Single substitutions in a minibinder against a dinitrogenase iron-molybdenum cofactor biosynthesis domain-containing protein

A phenylalanine on a strand of the target, met by side chains from two binder helices, was the most distinctive residue of the site. The target was a dinitrogenase iron-molybdenum cofactor biosynthesis domain-containing protein from Desulfobacterales, and the binder was 78 residues long. All structures and outcomes were predicted rather than measured, and real binding may differ.

Target sequence: MIRIAIPVFHKRVSPVLDNCTRLLIIDFDQDSEISRQEISLVKFSLVERFNLIKKMNVNVIICCAISEVMDYMIHGTDIQLICGIVGDVNQVLAAHLSNQLDDASFNMPG

Starting binder sequence: MPKYSLDDVAIRLAEYLDDPDVSEDVLEELKRDFPDQDPEGIEKLFRKVLKAAKDPELKREARREARRKMREKGYRWR

Computed backbone of the complex, before any changes:
Amino acid sequence: MIRIAIPVFHKRVSPVLDNCTRLLIIDFDQDSEISRQEISLVKFSLVERFNLIKKMNVNVIICCAISEVMDYMIHGTDIQLICGIVGDVNQVLAAHLSNQLDDASFNMPG
Amino acid sequence: MPKYSLDDVAIRLAEYLDDPDVSEDVLEELKRDFPDQDPEGIEKLFRKVLKAAKDPELKREARREARRKMREKGYRWR
């Protein structure tokens, strides 16, 4: 089972993990989605966000932007971090499962 | 407690500059997620982004500005 976390706002990847208002957690068994839940992060500090991600046993983070501090903390774990991703969450998830996230349509310029 | 600003709302809205189906649902979610921000300020920004989405020059500038704000705040996406 693989657990993926994505910062989200209204069906799209939210631009910044550090200040996103909602976090989508999706569980996959191989290529089958078996559950999803959204968590409000509005009242969570940077450290509280990181601690939640660890406590939930997240395996992969798919996001757009992060701070240097958050990047450092995540790299101290075995969580796979995929940055620079934009677009519709369901299209992003489908592309991740088919190893097509490197397509320019899913990547933030600059 | 994390503090949000209207810049955080603007950065979030830049994702919708190419979305022809952006709707009042997005506005309602903004008001829900940023309860400490002036709802009239949020609505003005939302309407400004919708207008910018129809003008290619304004759209480019709004995207560039959102990226600039993100870099100023120390965010990166490589």

In the starting model, that phenylalanine, target F9, lay against binder R12, Y16, V26, E29 and L30. The binder's N-terminal loop reached target N19, K43 and F44, while its C-terminal loop ran along target A65 to E68. Each mutant was made from the current lead, initially the starting binder, and replaced it only if it ranked higher.

(1) With R76Y present, the binder's predicted hold on the target stayed about the same. In the C-terminal loop, binder R76 had formed a salt bridge with target D71 and rested on E68. Tyrosine hydrogen-bonded to D71 instead and lay against target S67, E68 and D71. The backbone hydrogen bond with target I66 persisted, suggesting that the charge was dispensable. Arginine was retained.

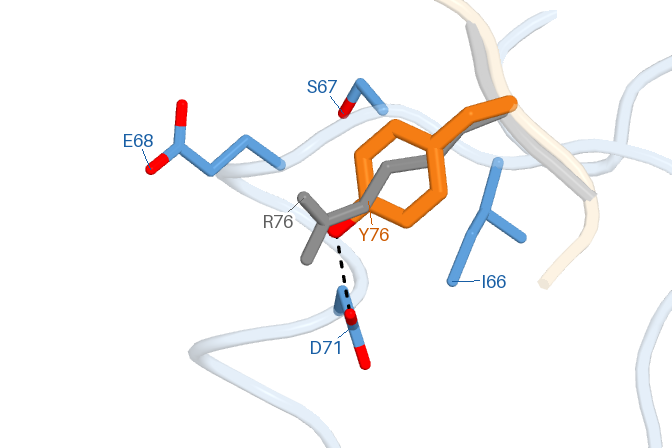
Binder R76Y beside target I66, S67, E68 and D71, with the old side chain gray, the new one orange and target residues blue. In every panel, a dashed line is a polar contact in that particular model; the description keeps to bonds found in a majority of the models.

(2) The verdict on P2A was essentially unchanged predicted binding. Binder P2, in the N-terminal loop, had rested against target F44, whereas alanine only grazed F44 and S45. The proline ring therefore seemed to contribute little, and the starting binder remained the lead.

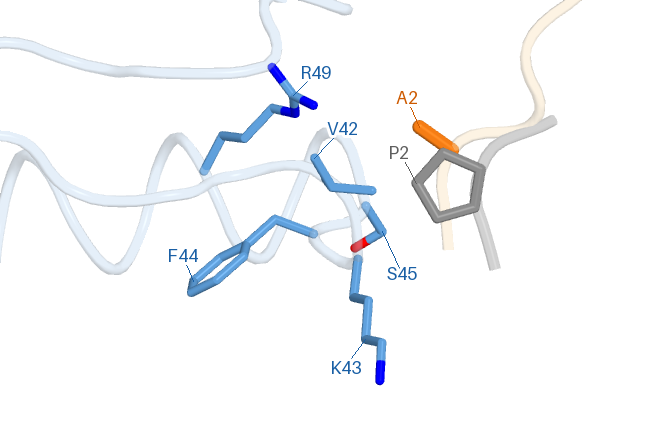
Binder P2A with target V42, K43, F44, S45 and R49.

(3) The R76K mutant was predicted to bind about as strongly as the current lead. Lysine preserved the salt bridge with target D71, the contact with E68 and the backbone hydrogen bond with I66. One long cationic side chain apparently served as well as another beside this acidic patch.

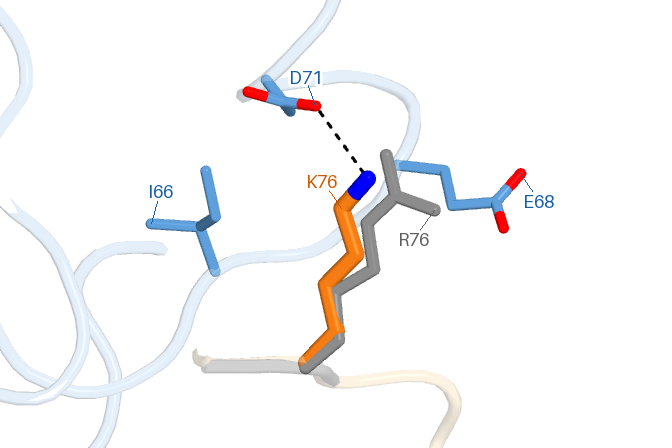
Binder R76K with target I66, E68 and D71.

(4) With W77F, the binder ranked alongside the current lead in predicted binding. Binder W77 had lain against target A65 and M108 and hydrogen-bonded to the P109 backbone. Phenylalanine, lacking the indole NH, lost that bond but kept the packing, touched target G84 and G110, and formed a backbone hydrogen bond with G84. Hydrogen bonds elsewhere were both gained and lost, and these changes may have balanced out.

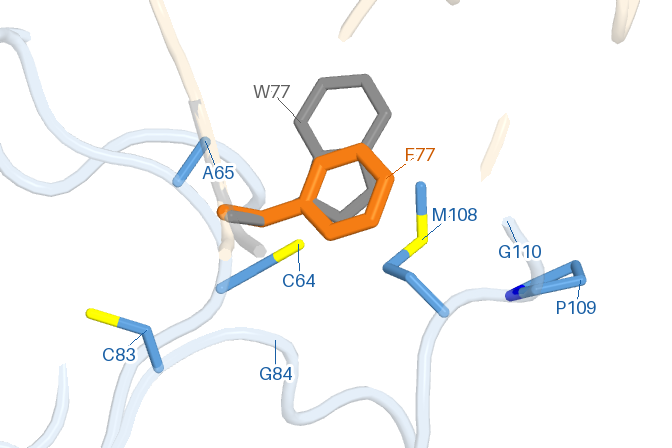
Binder W77F among target A65, G84, M108, P109 and G110.

(5) When Y75F was present, the modelled grip on the target held steady. Either ring at this loop position sat against target V16, D18, I66 and S67, and binder M70 gained a contact with target V16. The tyrosine hydroxyl thus appeared unnecessary, although its removal offered no advantage.

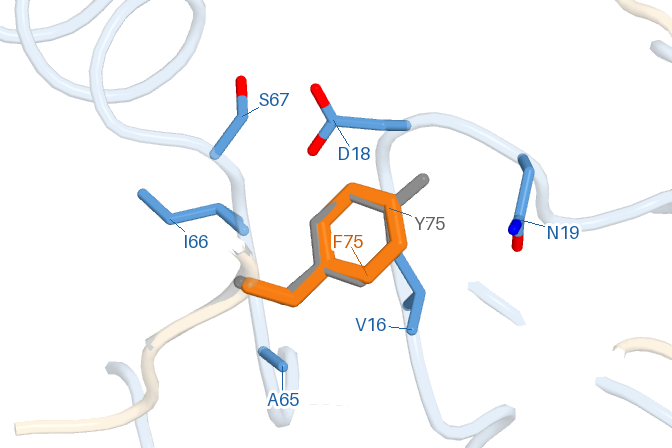
Binder Y75F against target V16, D18, I66 and S67.

(6) For V26I, the computed verdict was improved binding, and this mutant became the current lead. In binder helix 2, isoleucine contacted target F9 and H10 as valine had, and its extra carbon may have fitted more snugly against their rings. Farther away, binder M70 reached target V16 and binder R76 gained a salt bridge with target E68, so the benefit was not necessarily all local.

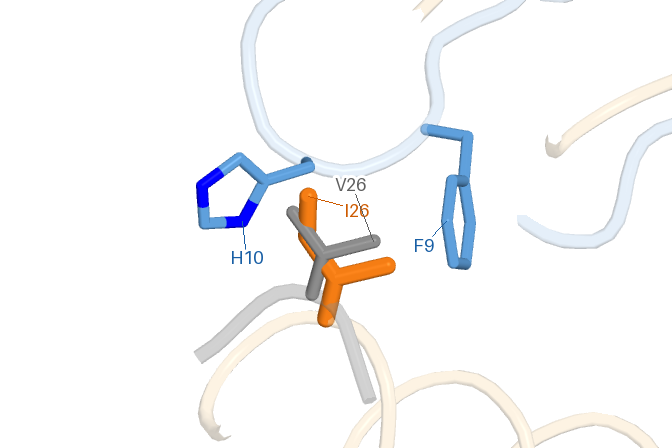
Binder V26I next to target F9 and H10.

(7) The binder's D18E mutant was predicted to bind less strongly than the current lead. Neither acidic side chain made a lasting target contact from this loop. Binder M1 gained a contact with target K43, while binder M70, W77 and R78 lost theirs with target V16, C64 and G110, respectively. Nothing at the substituted position explained the decline.

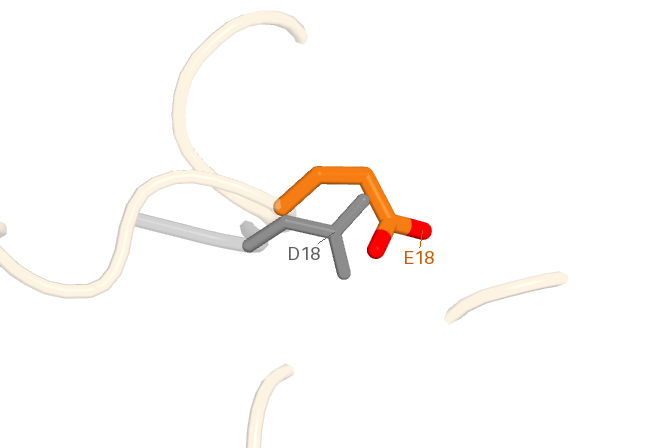
Binder D18E, with no target residue near enough to be drawn.

(8) With R78F, the binder fell below the current lead in predicted binding. The terminal arginine had rested on target G110, whereas phenylalanine lay against target I66, D71 and C83. Binder M70 lost its contact with target M108, and binder W77 with target C64. Accommodating the ring may have disturbed neighbouring packing that was worth more than the new contacts.

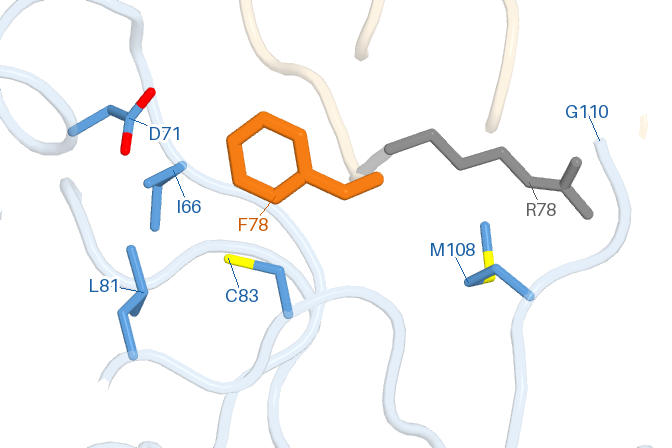
Binder R78F with target I66, D71, C83, M108 and G110.

(9) Once P2I was present, the predicted hold on the target tightened, and the substitution was carried forward with V26I. Binder P2 had made no persistent contact in the preceding lead, but isoleucine reached target N19 and S45. Because alanine had been neutral, the larger branched side chain was a likelier cause than removal of proline. Binder M1 also met target K43, although the C-terminal loop lost its salt bridge with target E68 and packing against C64 and G110.

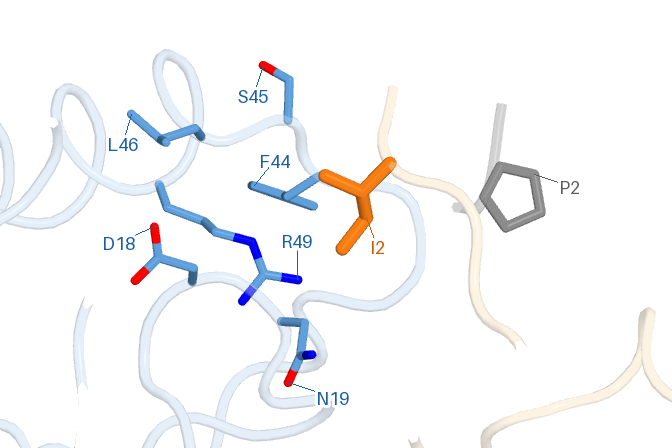
Binder P2I near target N19, F44, S45 and R49, with the old binder superimposed on the new pose.

(10) The verdict on F34W was reduced predicted binding. In the loop after binder helix 2, both rings leaned on target T21, and binder Y16 gained a contact with target F9. The bulkier indole found no new partner and may have fitted less comfortably, but the contacts did not account for the loss.

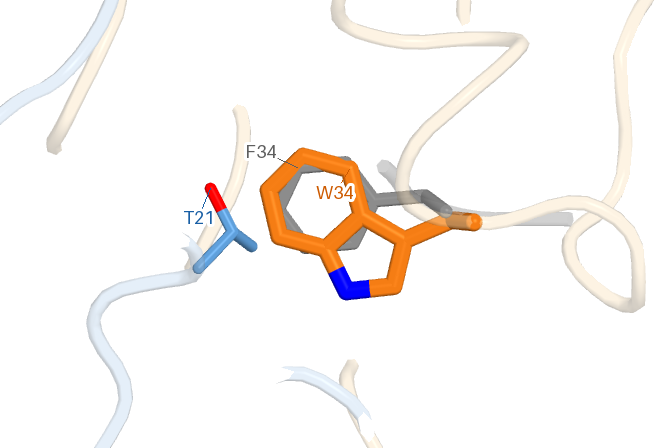
Binder F34W beside target T21.

(11) R76Y, assessed again in the binder carrying V26I and P2I, was predicted to bind about as strongly as the current lead. Tyrosine once more exchanged the salt bridge with target D71 for a hydrogen bond and broader packing, leaving the backbone bond with target I66 intact. That shared main-chain interaction plausibly explained why arginine, lysine and tyrosine were all tolerated.

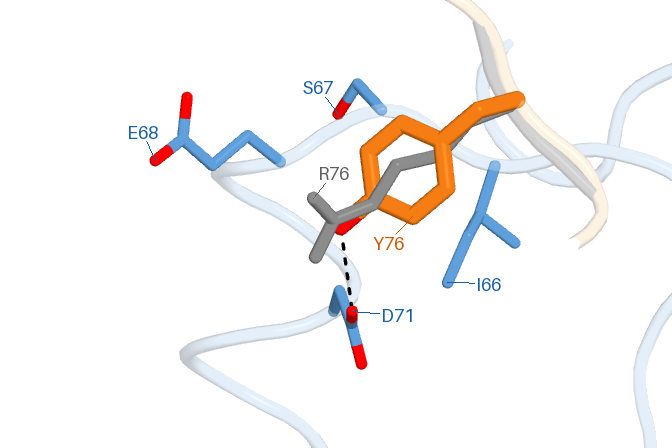
Binder R76Y with target I66, S67, E68 and D71.

(12) With D33W, the binder ranked far below the current lead in predicted binding. Binder D33, in helix 2, had both touched and hydrogen-bonded to target T21. Tryptophan spread across target T21, R22, S40 and V42 but lost the hydrogen bond. Binder R32 also no longer sat near the like-charged target R22. Neither that relief nor the wider contact compensated, suggesting that the position needed a compact hydrogen-bond acceptor.

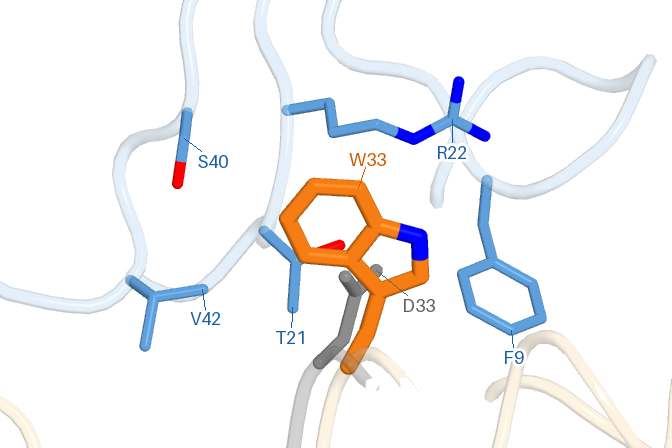
Binder D33W among target F9, T21, R22, S40 and V42.

(13) With D19P in place, the modelled hold on the target loosened. This binder loop position only brushed target R12 before and after. Binder R12 traded a hydrogen bond to target N19 for bonds to S14 and T21, binder Y16 met target F9, and binder M70 left target P15. Proline may have constrained the loop and shifted the adjacent helix.

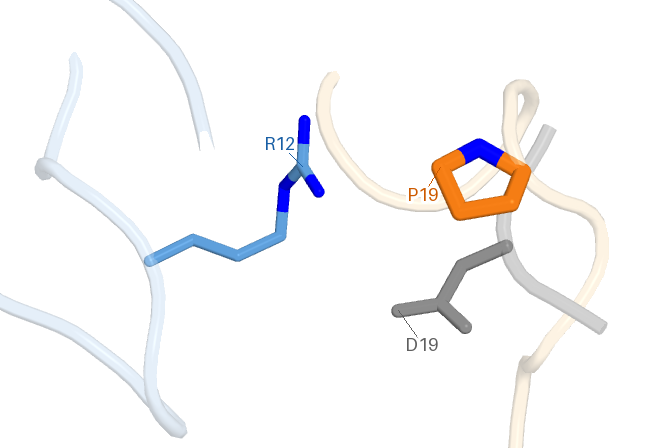
Binder D19P near target R12.

(14) The computed verdict on Y75L was weaker binding. Leucine kept the contacts with target V16 and S67 but lost those with D18 and I66, and binder M70 left target P15. New contacts from binder R12 and Y16 did not make up the difference. Since phenylalanine had been tolerated, a broad aromatic ring seemed necessary to span this patch.

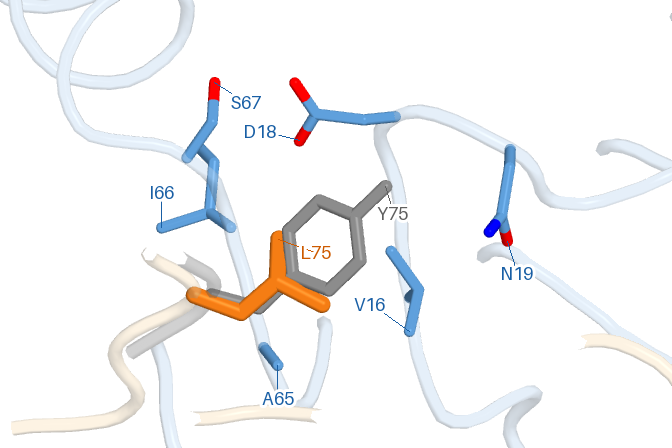
Binder Y75L against target V16, D18, I66 and S67.

(15) The L30F mutant was expected to bind less strongly than the current lead. Both side chains reached target F9 from binder helix 2, but the neighbours rearranged. Binder R12 moved its packing from target F9 to N19, binder Y16 gained contacts with target F9 and the H10 backbone, and binder E29 lost its hydrogen bond to that backbone. The added ring may have crowded an already well-filled cluster.

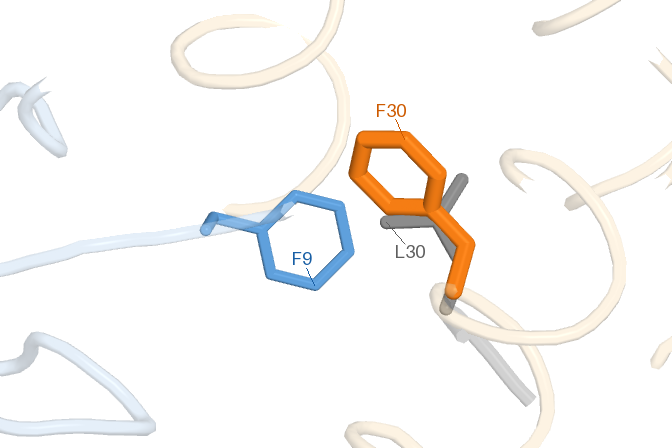
Binder L30F beside target F9.

(16) With I11L, the binder ranked level with the current lead in predicted binding. Binder I11, in helix 1, had sat against target P15. Leucine only skimmed that ring, and binder M70 also lost contact with it. Somewhat looser packing here was apparently tolerable, and isoleucine was retained.

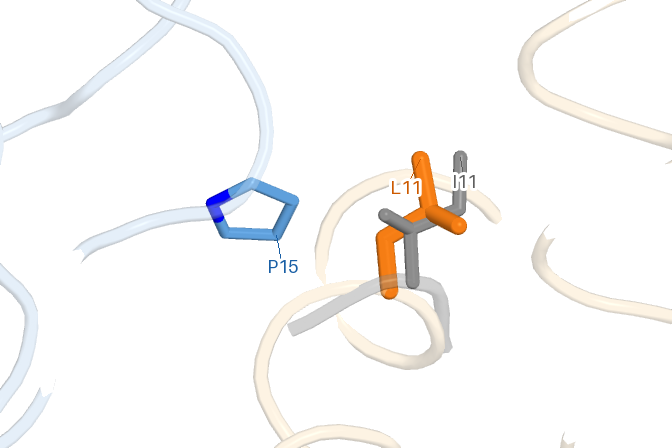
Binder I11L next to target P15.

(17) When the binder carried R12M, its predicted hold on the target tightened, and this mutant became the current lead. In helix 1, arginine had lain against target F9 and P15 while hydrogen-bonding to target N19. Methionine kept the packing without the hydrogen bonds, and a flexible, uncharged side chain probably suited these nonpolar rings better. Binder W77 and R78 also regained contacts with target C64 and G110, respectively.

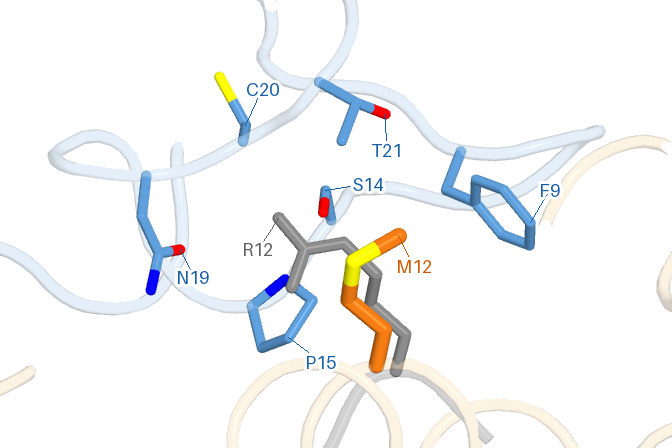
Binder R12M among target F9, S14, P15, N19 and T21.

(18) The verdict on D19E was little or no change in predicted binding, and it was not adopted. Like aspartate, the longer glutamate made only glancing contact with target R12. Its tolerance was consistent with the earlier proline penalty arising from backbone restriction or loss of the negative charge.

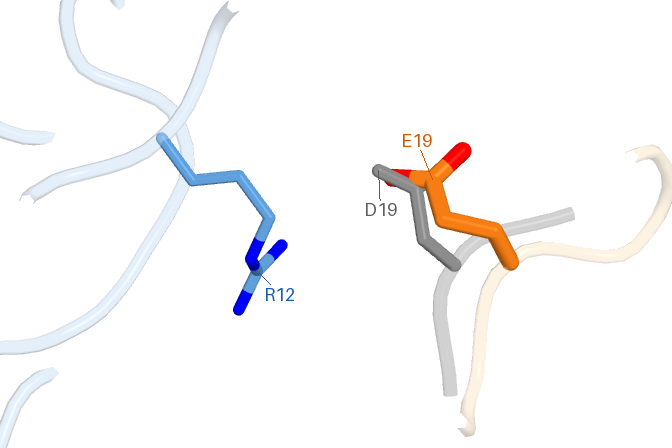
Binder D19E near target R12.

The best design overall combined P2I, R12M and V26I. It ranked far above the starting binder in predicted binding, and its interface was modelled with confidence.

Final binder sequence: MIKYSLDDVAIMLAEYLDDPDVSEDILEELKRDFPDQDPEGIEKLFRKVLKAAKDPELKREARREARRKMREKGYRWR

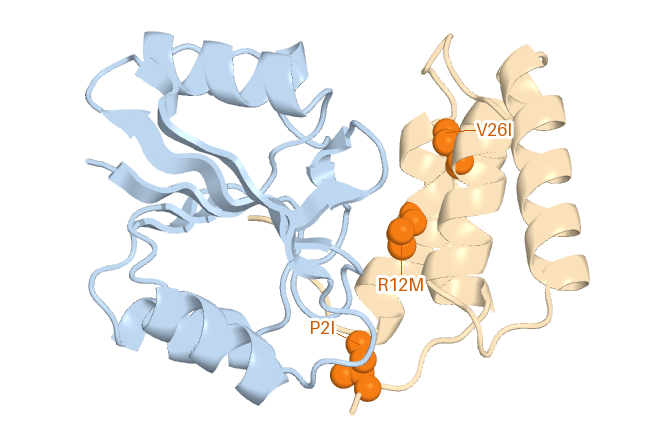
The whole final complex, with the target pale blue, the binder pale orange and side chains that differ from the start as orange spheres.

Taken together, the predictions favored medium-sized nonpolar side chains around target F9, H10 and P15: methionine at binder position 12, isoleucine at 26 and leucine at 30. They also favored isoleucine at binder position 2, which in the final model lay against target N19 and K43 to S45. Binder Y4, D8, Y16 and E29 supplied hydrogen bonds around these patches, although their importance was not tested.

Elsewhere, the predictions favored aspartate at binder position 33, hydrogen-bonded to target T21, and an aromatic ring at binder position 75, spanning target V16, D18, I66 and S67. Binder position 77 accepted tryptophan or phenylalanine against target A65 and M108, and position 76 accepted arginine, lysine or tyrosine, each with its backbone paired to target I66. The binder substitution most strongly disfavored was tryptophan at 33. The predictions also argued against larger or added rings at binder positions 30, 34 and 78, leucine at 75, and glutamate at 18 or proline at 19, even though that last loop scarcely met the target.